Side-chain swaps in a nanobody against a bacterial DUF4878 protein

The target is a bacterial DUF4878 domain-containing protein.

Target sequence: MKTRGLISRQVGSYGAATVLSVLTLAVFAYSKDTGPESTVRRYHQSIIDGEISDLAKVTIGTDGAQEQLRMIVTGALRQSEGVTLGRVRQDGREAYADVVYVLPGGRGMTTLRFMVRKPNLKWKIDSEGTLRLLSRMNQFE

Starting nanobody, numbered sequentially along its chain: QVQLQESGGGLVQAGGSLRLSCAVSGISVSISIMYWYRQAPGKQRELVAIIPGDGIAYYADSAKGRFTISRDNTKNTVYLQMDNLKPEDTAVYYCNALNRSRFYWGQGTQVTVSS

Predicted starting complex, target first:
């Protein structure tokens, strides 16, 4: 369980933000079960670690949708100084998980809502569903 | 009221260049994550480029090396410089902002690349 990612030799352009994100996500990992919350934590950790193969294990959807979601979350992580899990609502084999990305210098925060599904035995991020949630937030404004 | 307005689209021959602009009002681009998306007819909308508040850009594989996202905080405007354009770049290009947990979309600008 000890992670080399807390202080790693990969501290290039992601330096301080990467370290803070890893510490925040490690706290997630110690606090809860293996359900949709764990899936969301592993998704973010895979992006922070740069492990595309691990990322694919926790997502479903087309390659294009997976790439788009990864880019959005990468941008949010790079802009943030901290990341925390917000509300998670589960209804059967579907769940919605809010992730809060805290901006540096007290400049506010950004929340993204993830759709997580259990199509078989494992919870996975529904990349197409998540993208639809994100795009629908503005359609009537 | 937040508004995003794209401009700069048009018809261009393959190998040519265009610069798209996204004029933003109601929110500050400097503290937003700014995106360019595109959607070709009959295809799903795809992300092209991201510029977060720190100014470090990130690109989809299809855009790397040819497209450059940038911003001008004093004009509250985001740009997409598109070079070495190909017919497969033909699409409606959308500006998008993520600001304080809300996504805001522009109306799009058509880019058509002829062979």
């Amino acid at each position: 369980m000890k992670t080399r990612g807390l202080i790693s030799r990969q501290v290039g352009s992601y330096g301080a933000a990467t370290v803070l994100s890893v510490l925040t996500l490690a706290v997630f990992a110690y606090s809860k079960d293996t359900g949709p919350e764990s899936t969301v934590r592993r998704y973010h950790q895979s992006i922070i670690d740069g492990e595309i193969s691990d990322l694919a294990k926790v997502t479903i959807g087309t390659d294009g949708a997976q790439e788009q979601l990864r880019m959005i979350v990468t941008g949010a992580l790079r802009q943030s100084e901290g990341v925390t899990l917000g509300r998670v609502r589960q209804d059967g084999r579907e769940a919605y998980a809010d992730v809060v990305y805290v901006l540096p210098g007290g400049r506010g925060m950004t929340t993204l809502r993830f759709m997580v599904r259990k199509p078989n035995l494992k919870w996975k991020i529904d990349s197409e569903g998540t993208l639809r949630l994100l795009s629908r937030m503005n359609q009537f404004e | 009221q937040v508004q995003l307005q794209e401009s700069g689209g048009g018809l261009v021959q393959a190998g040519g260049s265009l610069r798209l602009s996204c004029a933003v009002s109601g929110i500050s681009v400097s503290i937003s994550i700014m995106y360019w998306y595109r959607q070709a007819p009959g295809k799903q909308r795809e992300l092209v480029a991201i510029i977060p508040g720190d100014g470090i850009a990130y690109y989809a594989d299809s855009a790397k090396g040819r497209f450059t996202i940038s911003r001008d905080n004093t004009k509250n405007t985001v740009y997409l410089q598109m070079d070495n354009l190909k017919p497969e770049d033909t699409a409606v290009y959308y500006c998008n902002a993520l600001n304080r947990s809300r996504f805001y979309w522009g109306q799009g600008t058509q880019v058509t690349v002829s062979s």

All structures and binding outcomes here are computed predictions, and none has been measured in an experiment.

The first mutant is I31R/S101A, with the starting nanobody as its template. I31, in CDR1, rests against target R107 and makes a backbone hydrogen bond to target Q79. S101, in CDR3, hydrogen-bonds to the backbone of target T111. The pair is predicted to be detrimental to binding and is dropped. The mutant has no reliable placement on the target. Repulsion between the new arginine and target R107 could be responsible, as could loss of the serine hydroxyl.

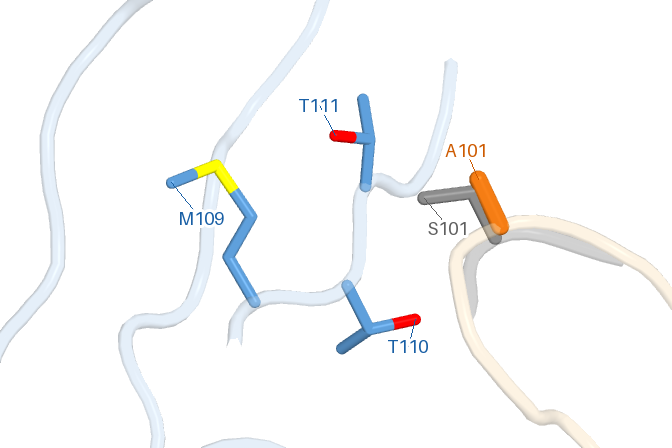
S101A is shown beside target M109, T110 and T111, with the old side chain gray, the new one orange and the target residues blue. Throughout, dashed lines are the polar contacts of just the one model drawn; the text goes by what most predictions agree on, which may be fewer bonds.

Y59I/R102S changes a CDR2 tyrosine that grazes target M71 and a CDR3 arginine that forms a salt bridge with target E141. Predicted binding goes down, so the template stays. The modelled complex is too uncertain to read. Serine cannot keep the salt bridge, but the tyrosine swap may also contribute.

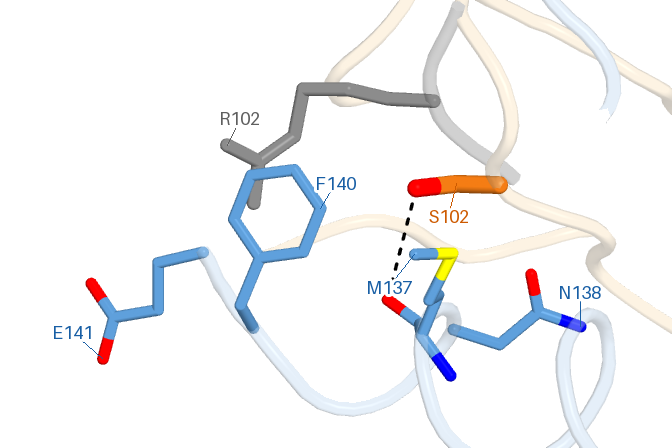
R102S is shown with target M137, N138, F140 and E141.

P52L/A57S alters two CDR2 residues: P52 lies against target G75, and A57 has no lasting contact. This mutant is expected to bind worse than the template and is set aside. No clear binding mode emerges. Glycine leaves a shallow patch on a helix, which a compact proline may fit better than a projecting leucine, though the swaps are not separated.

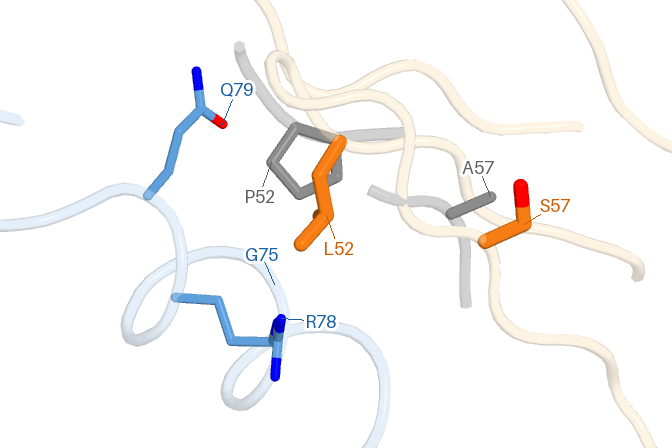
P52L and A57S are shown with target G75, R78 and Q79.

L98T changes a CDR3 leucine that sits on the target strand residues T110 and L112. With this swap, binding is predicted to fall, and leucine stays. The new contacts are unresolved, but the shorter, more polar threonine probably covers this surface less well.

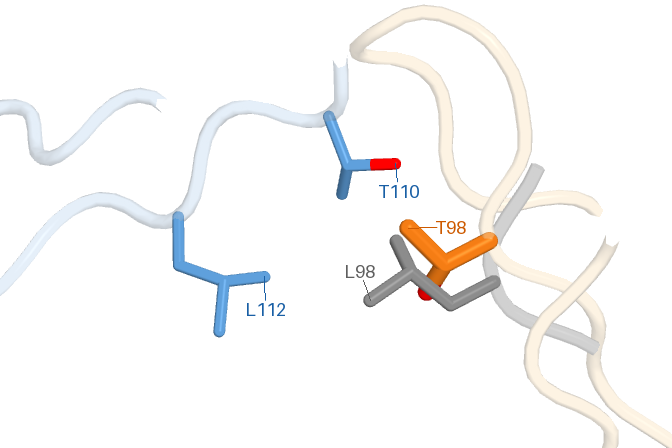
L98T is shown with target T110 and L112.

A57G/Y58D trims the noncontacting A57 and replaces a CDR2 tyrosine that leans on target T74. The swaps make the modelled binder stickier, and this mutant becomes the template. D58 forms a salt bridge with target R70, one helical turn from T74, while G57 still has no steady partner. The new charge pair is the likeliest explanation, although glycine may also help the backbone adjust.

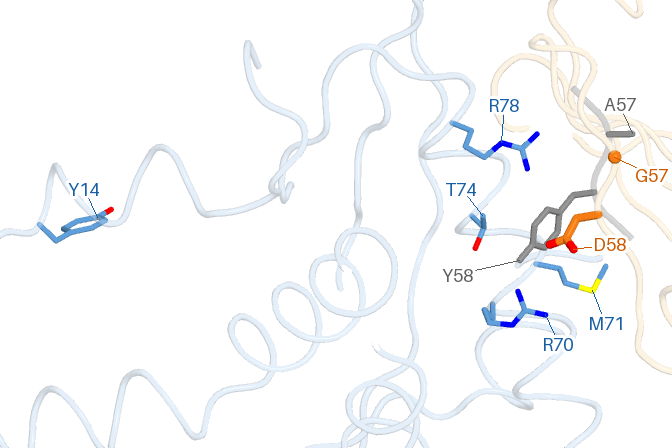
Y58D and A57G are shown with target residues including R70, M71, T74 and R78.

S28T/P52H combines a CDR1 position that has no regular contact with the proline now lying against target G75 and R78. The combination is predicted to harm binding and is not kept. Its position on the target is uncertain. Histidine, like leucine, may be too bulky so close to the helix, but an effect of S28T cannot be excluded.

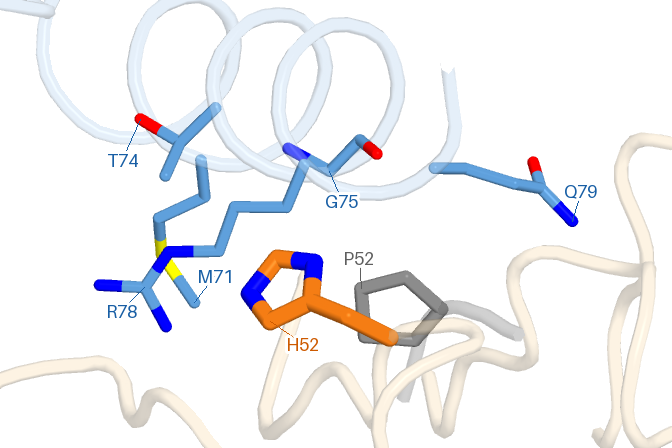
P52H is shown with target M71, T74, G75, R78 and Q79.

S32T/F103W changes two lightly engaged residues. S32, in CDR1, brushes target Q79, and F103, in CDR3, only skims target L134, M137 and N138 in this template. Computed binding goes up, and both swaps join the template. T32 remains marginal, whereas W103 settles against target M137 and N138, and binder framework residues R45 and Y94 gain contact with target F140. The larger ring plausibly helps seat the target's C-terminal stretch, though it is not tested alone.

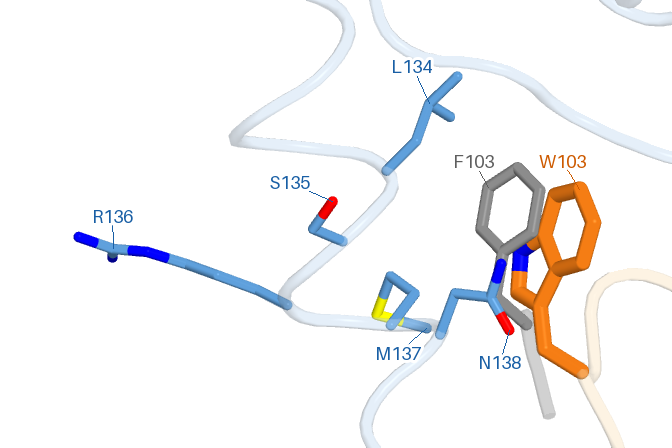
F103W is shown with target L134 through N138.

Y59R replaces the CDR2 tyrosine at the fringe of target R70 and M71. Relative to the template, it is predicted to bind far worse, so tyrosine stays. No dependable complex results. A positive charge may repel target R70 or disturb its salt bridge with binder D58. Since the mutant carrying the uncharged Y59I also loses, the ring itself may help support CDR2.

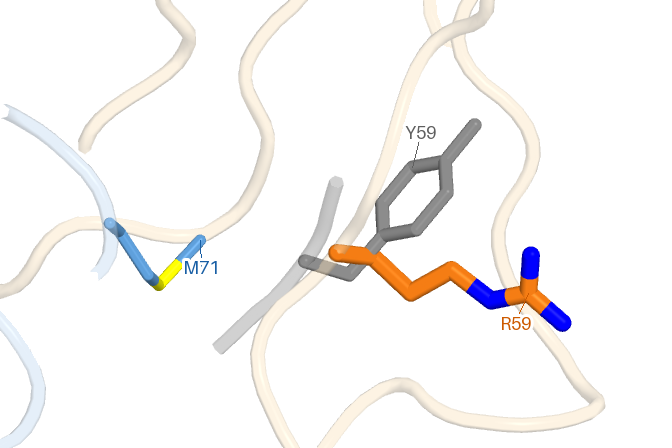
Y59R is shown with target M71.

I31T/R100V changes the CDR1 isoleucine that contacts target Q79 and R107, along with a CDR3 arginine that hydrogen-bonds to the backbone of target R107. With both swaps, predicted binding rises sharply, giving a new template. T31 keeps the isoleucine's contacts. V100 nestles against target L103 and makes a backbone hydrogen bond to target T110, while binder S101 loses its bond to target T111. Valine favors extended backbones, suits a leucine neighbor and removes a positive charge near target R107. That suggests it drives the gain, although T31 may share the credit.

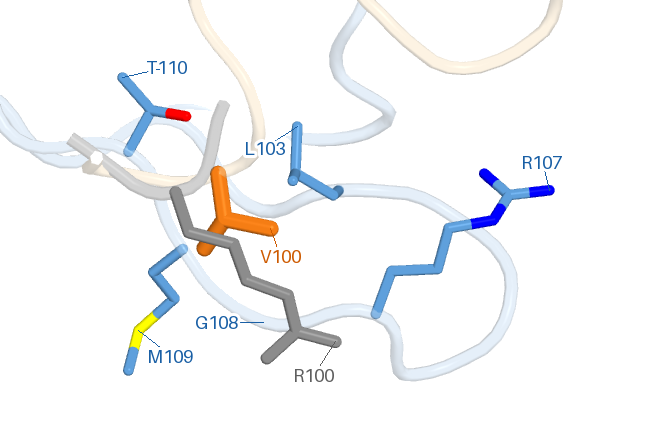
R100V is shown with target L103 and R107 through T110.

G53Y puts a large ring on a CDR2 glycine whose backbone hydrogen-bonds to target Q79. The modelled binder becomes much less sticky, and the swap is discarded. Y53 touches target Q79 and P104 and bonds to the Q79 backbone, and binder S101 regains its bond to target T111. However, binder T31 loses its bond to target Q79, and binder V100 loses its hold on target L103 and T110. Making room for the ring appears to shift the other loops, so its new contacts come at the expense of better ones.

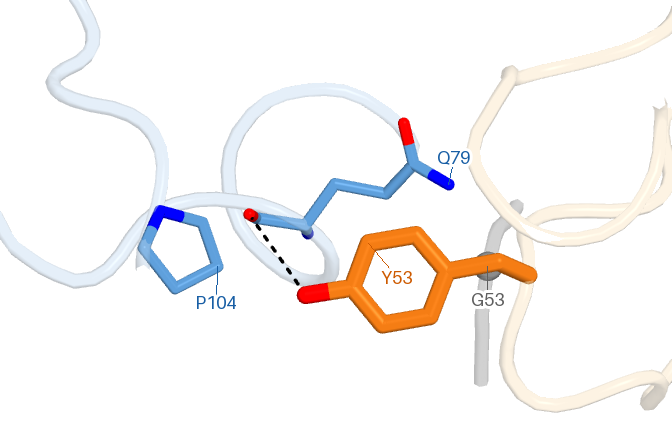
G53Y is shown with target Q79 and P104.

G53A adds just a methyl group to the same glycine beside target Q79. It is predicted to be detrimental, though less so than tyrosine, and glycine stays. The backbone bond to Q79 survives, and binder S101 gains a bond to the backbone of target M109, so the contacts do not explain the loss. The loop may need a backbone shape that glycine adopts most easily.

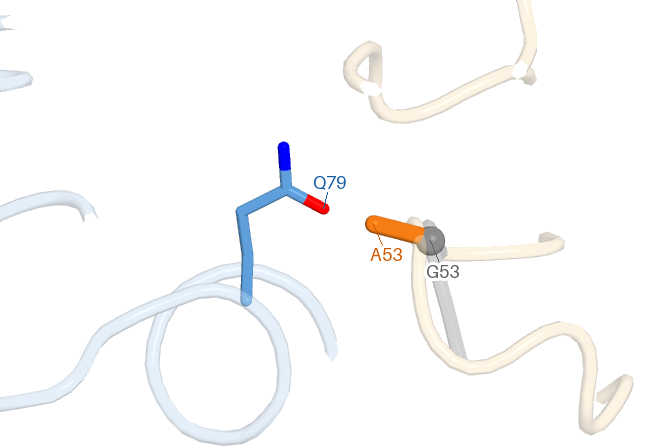
G53A is shown with target Q79.

G53F/D58N changes that glycine together with the aspartate that pairs with target R70. Predicted binding drops steeply, leaving the template unchanged. The mutant finds no convincing fit. Phenylalanine probably shares tyrosine's difficulty, and neutral asparagine cannot form a salt bridge, so either could do damage.

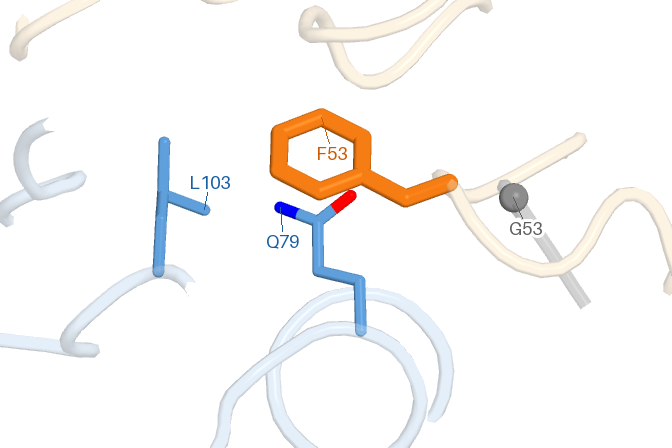
G53F is shown with target Q79 and L103.

P52G/Y104I removes the proline resting on target R78 and a CDR3 tyrosine in faint contact with target N138. The mutant is expected to bind far worse than the template and is dropped. Its contacts cannot be assigned. Position 52 has now been both enlarged and shrunk in losing mutants, which hints that proline's rigidity matters as well as its size, though each case includes a second swap.

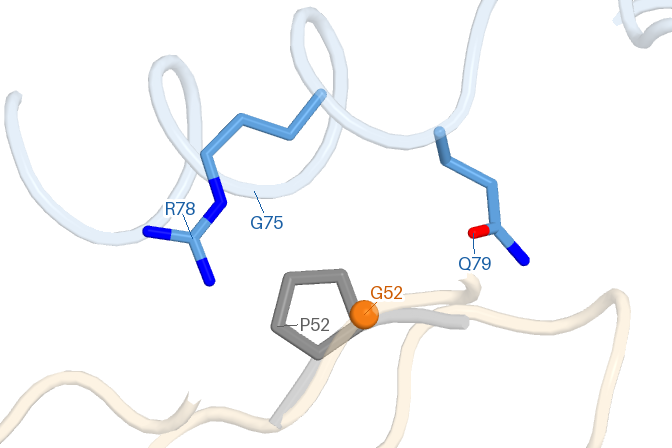
P52G is shown with target G75, R78 and Q79.

I33Y/D54T replaces a CDR1 isoleucine lying against target Q79 and a CDR2 aspartate that forms a salt bridge with target R78. Applying the pair greatly lowers computed binding, so neither swap is kept. Without a trustworthy structure, two explanations remain open: tyrosine may crowd the end of the target helix, and threonine gives up the charge pair.

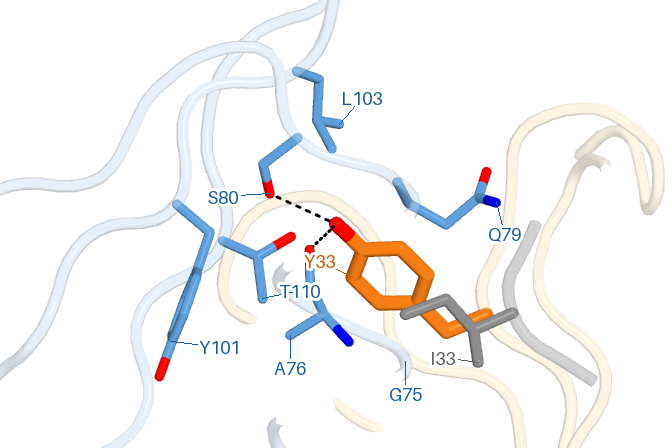
I33Y is shown with target residues including G75, A76, Q79 and L103.

Y35P/L98F alters two residues that make only glancing contact in this template, Y35 with target I72 and L98 with target T110. The swaps render the binder far less sticky in the prediction and are rejected. No well-defined complex appears. Proline removes a backbone hydrogen-bond donor and may distort the strand leaving CDR1, while phenylalanine may fit poorly in leucine's space.

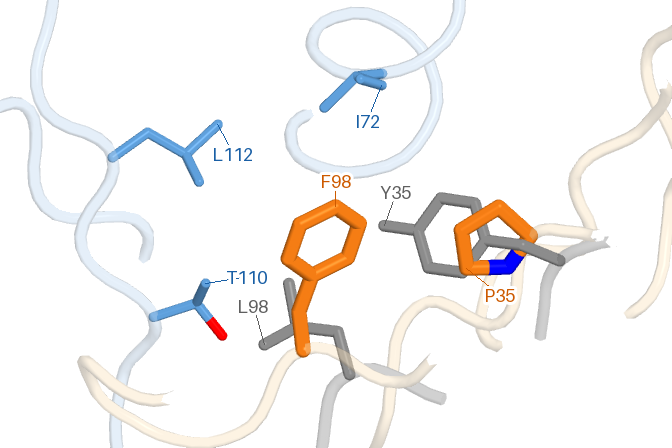
L98F and Y35P are shown with target I72, T110 and L112.

T31R/Y59T changes the threonine contacting target Q79 and R107 and the tyrosine bordering target R70 and M71. The pair is predicted to be strongly detrimental, and the template stands. The binding geometry is again uncertain. Arginine near target R107 and loss of the binder's Y59 ring both recur from earlier losing mutants, and either could matter here.

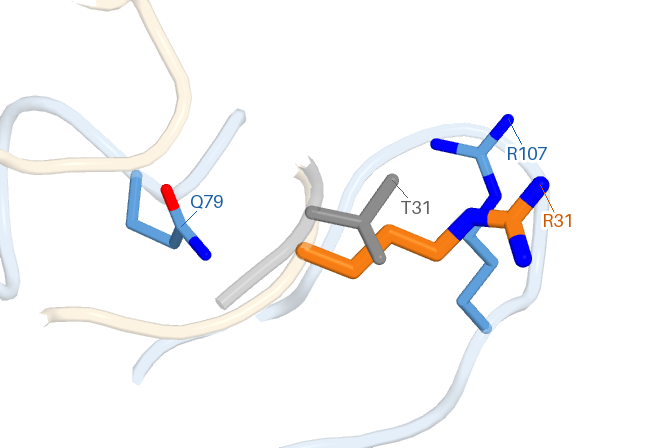
T31R is shown with target Q79 and R107.

I50V shortens by one carbon a CDR2 side chain that presses on target M71. Predicted binding improves, and the swap enters the template. V50 touches the same methionine, so the contacts offer no clear explanation. The smaller side chain may let the target helix sit more comfortably.

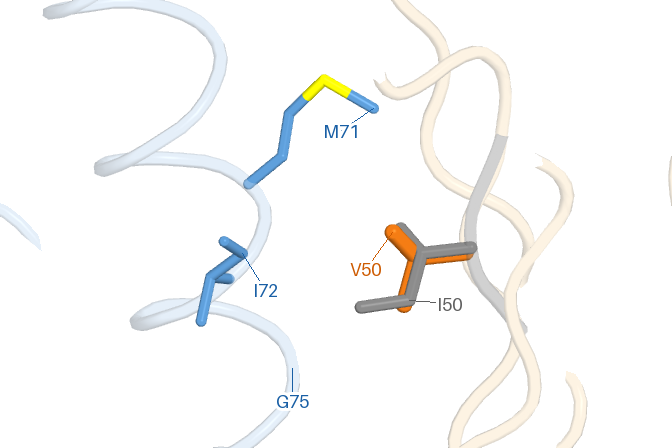
I50V is shown with target M71, I72 and G75.

I56Y/W103Y replaces a CDR2 isoleucine that lies along target R78 and bonds to it through the backbone, plus the tryptophan resting on target N138. This mutant is predicted to bind far worse than the template and is not adopted. Y56 still touches R78 but loses the hydrogen bond. Y103 contacts target L134 and N138, with a backbone bond to the latter. Binder I33 gains contact with target G75 and A76, and binder Y35 with target I72, but binder N96 and W105 lose their hydrogen bonds to target N138. The lost bonds seem to outweigh the added packing, although neither swap can be blamed alone.

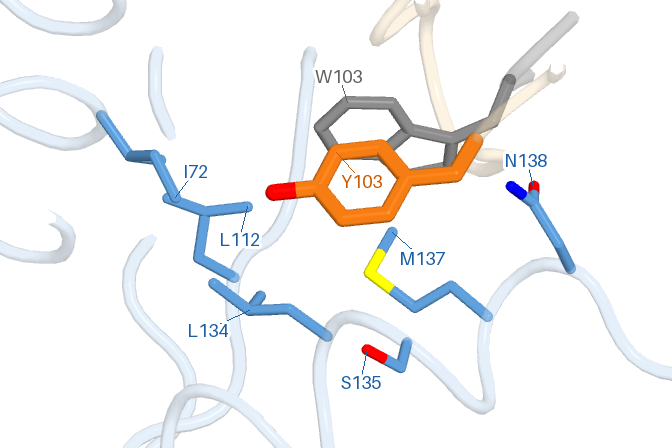
W103Y is shown with target residues including L134, M137 and N138.

The best design overall carries I31T/S32T/I50V/A57G/Y58D/R100V/F103W. It is predicted to bind far better than the starting nanobody, and its interface is modelled with confidence.

Final sequence: QVQLQESGGGLVQAGGSLRLSCAVSGISVSTTIMYWYRQAPGKQRELVAVIPGDGIGDYADSAKGRFTISRDNTKNTVYLQMDNLKPEDTAVYYCNALNVSRWYWGQGTQVTVSS

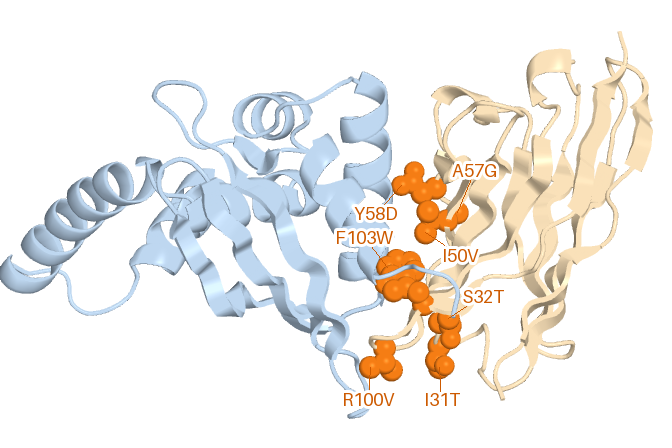
The whole final complex is shown with the target pale blue, the binder pale orange and the side chains that differ from the start as orange spheres.

Along the target helix from E67 to Q79, the predictions favor compact nonpolar side chains flanked by acidic ones. Binder L47 and V50 cover target M71, P52 lies over target G75 and R78, and D58 and D54 pair with target R70 and R78, respectively. Binder I56 also holds R78, while T31, I33 and G53 gather around target Q79. Glycine is preferred at binder position 53, where even alanine costs predicted binding.

Elsewhere, the predictions favor aliphatic residues in CDR3, with L98 on target T110 and V100 against target L103 and G108. At the target's C-terminal end, they favor tryptophan at binder position 103 and intact hydrogen bonds from binder N96 and W105 to target N138.

The clearest swaps to avoid in the binder are added bulk at 53, arginine at 59 and threonine at 98. Paired swaps also argue, less directly, against arginine at 31, replacing P52, proline at 35 and removing either salt-bridging aspartate. Across these predictions, extra contacts from a larger side chain tend not to pay when established hydrogen bonds to target R78, Q79, T110 or N138 are lost in exchange.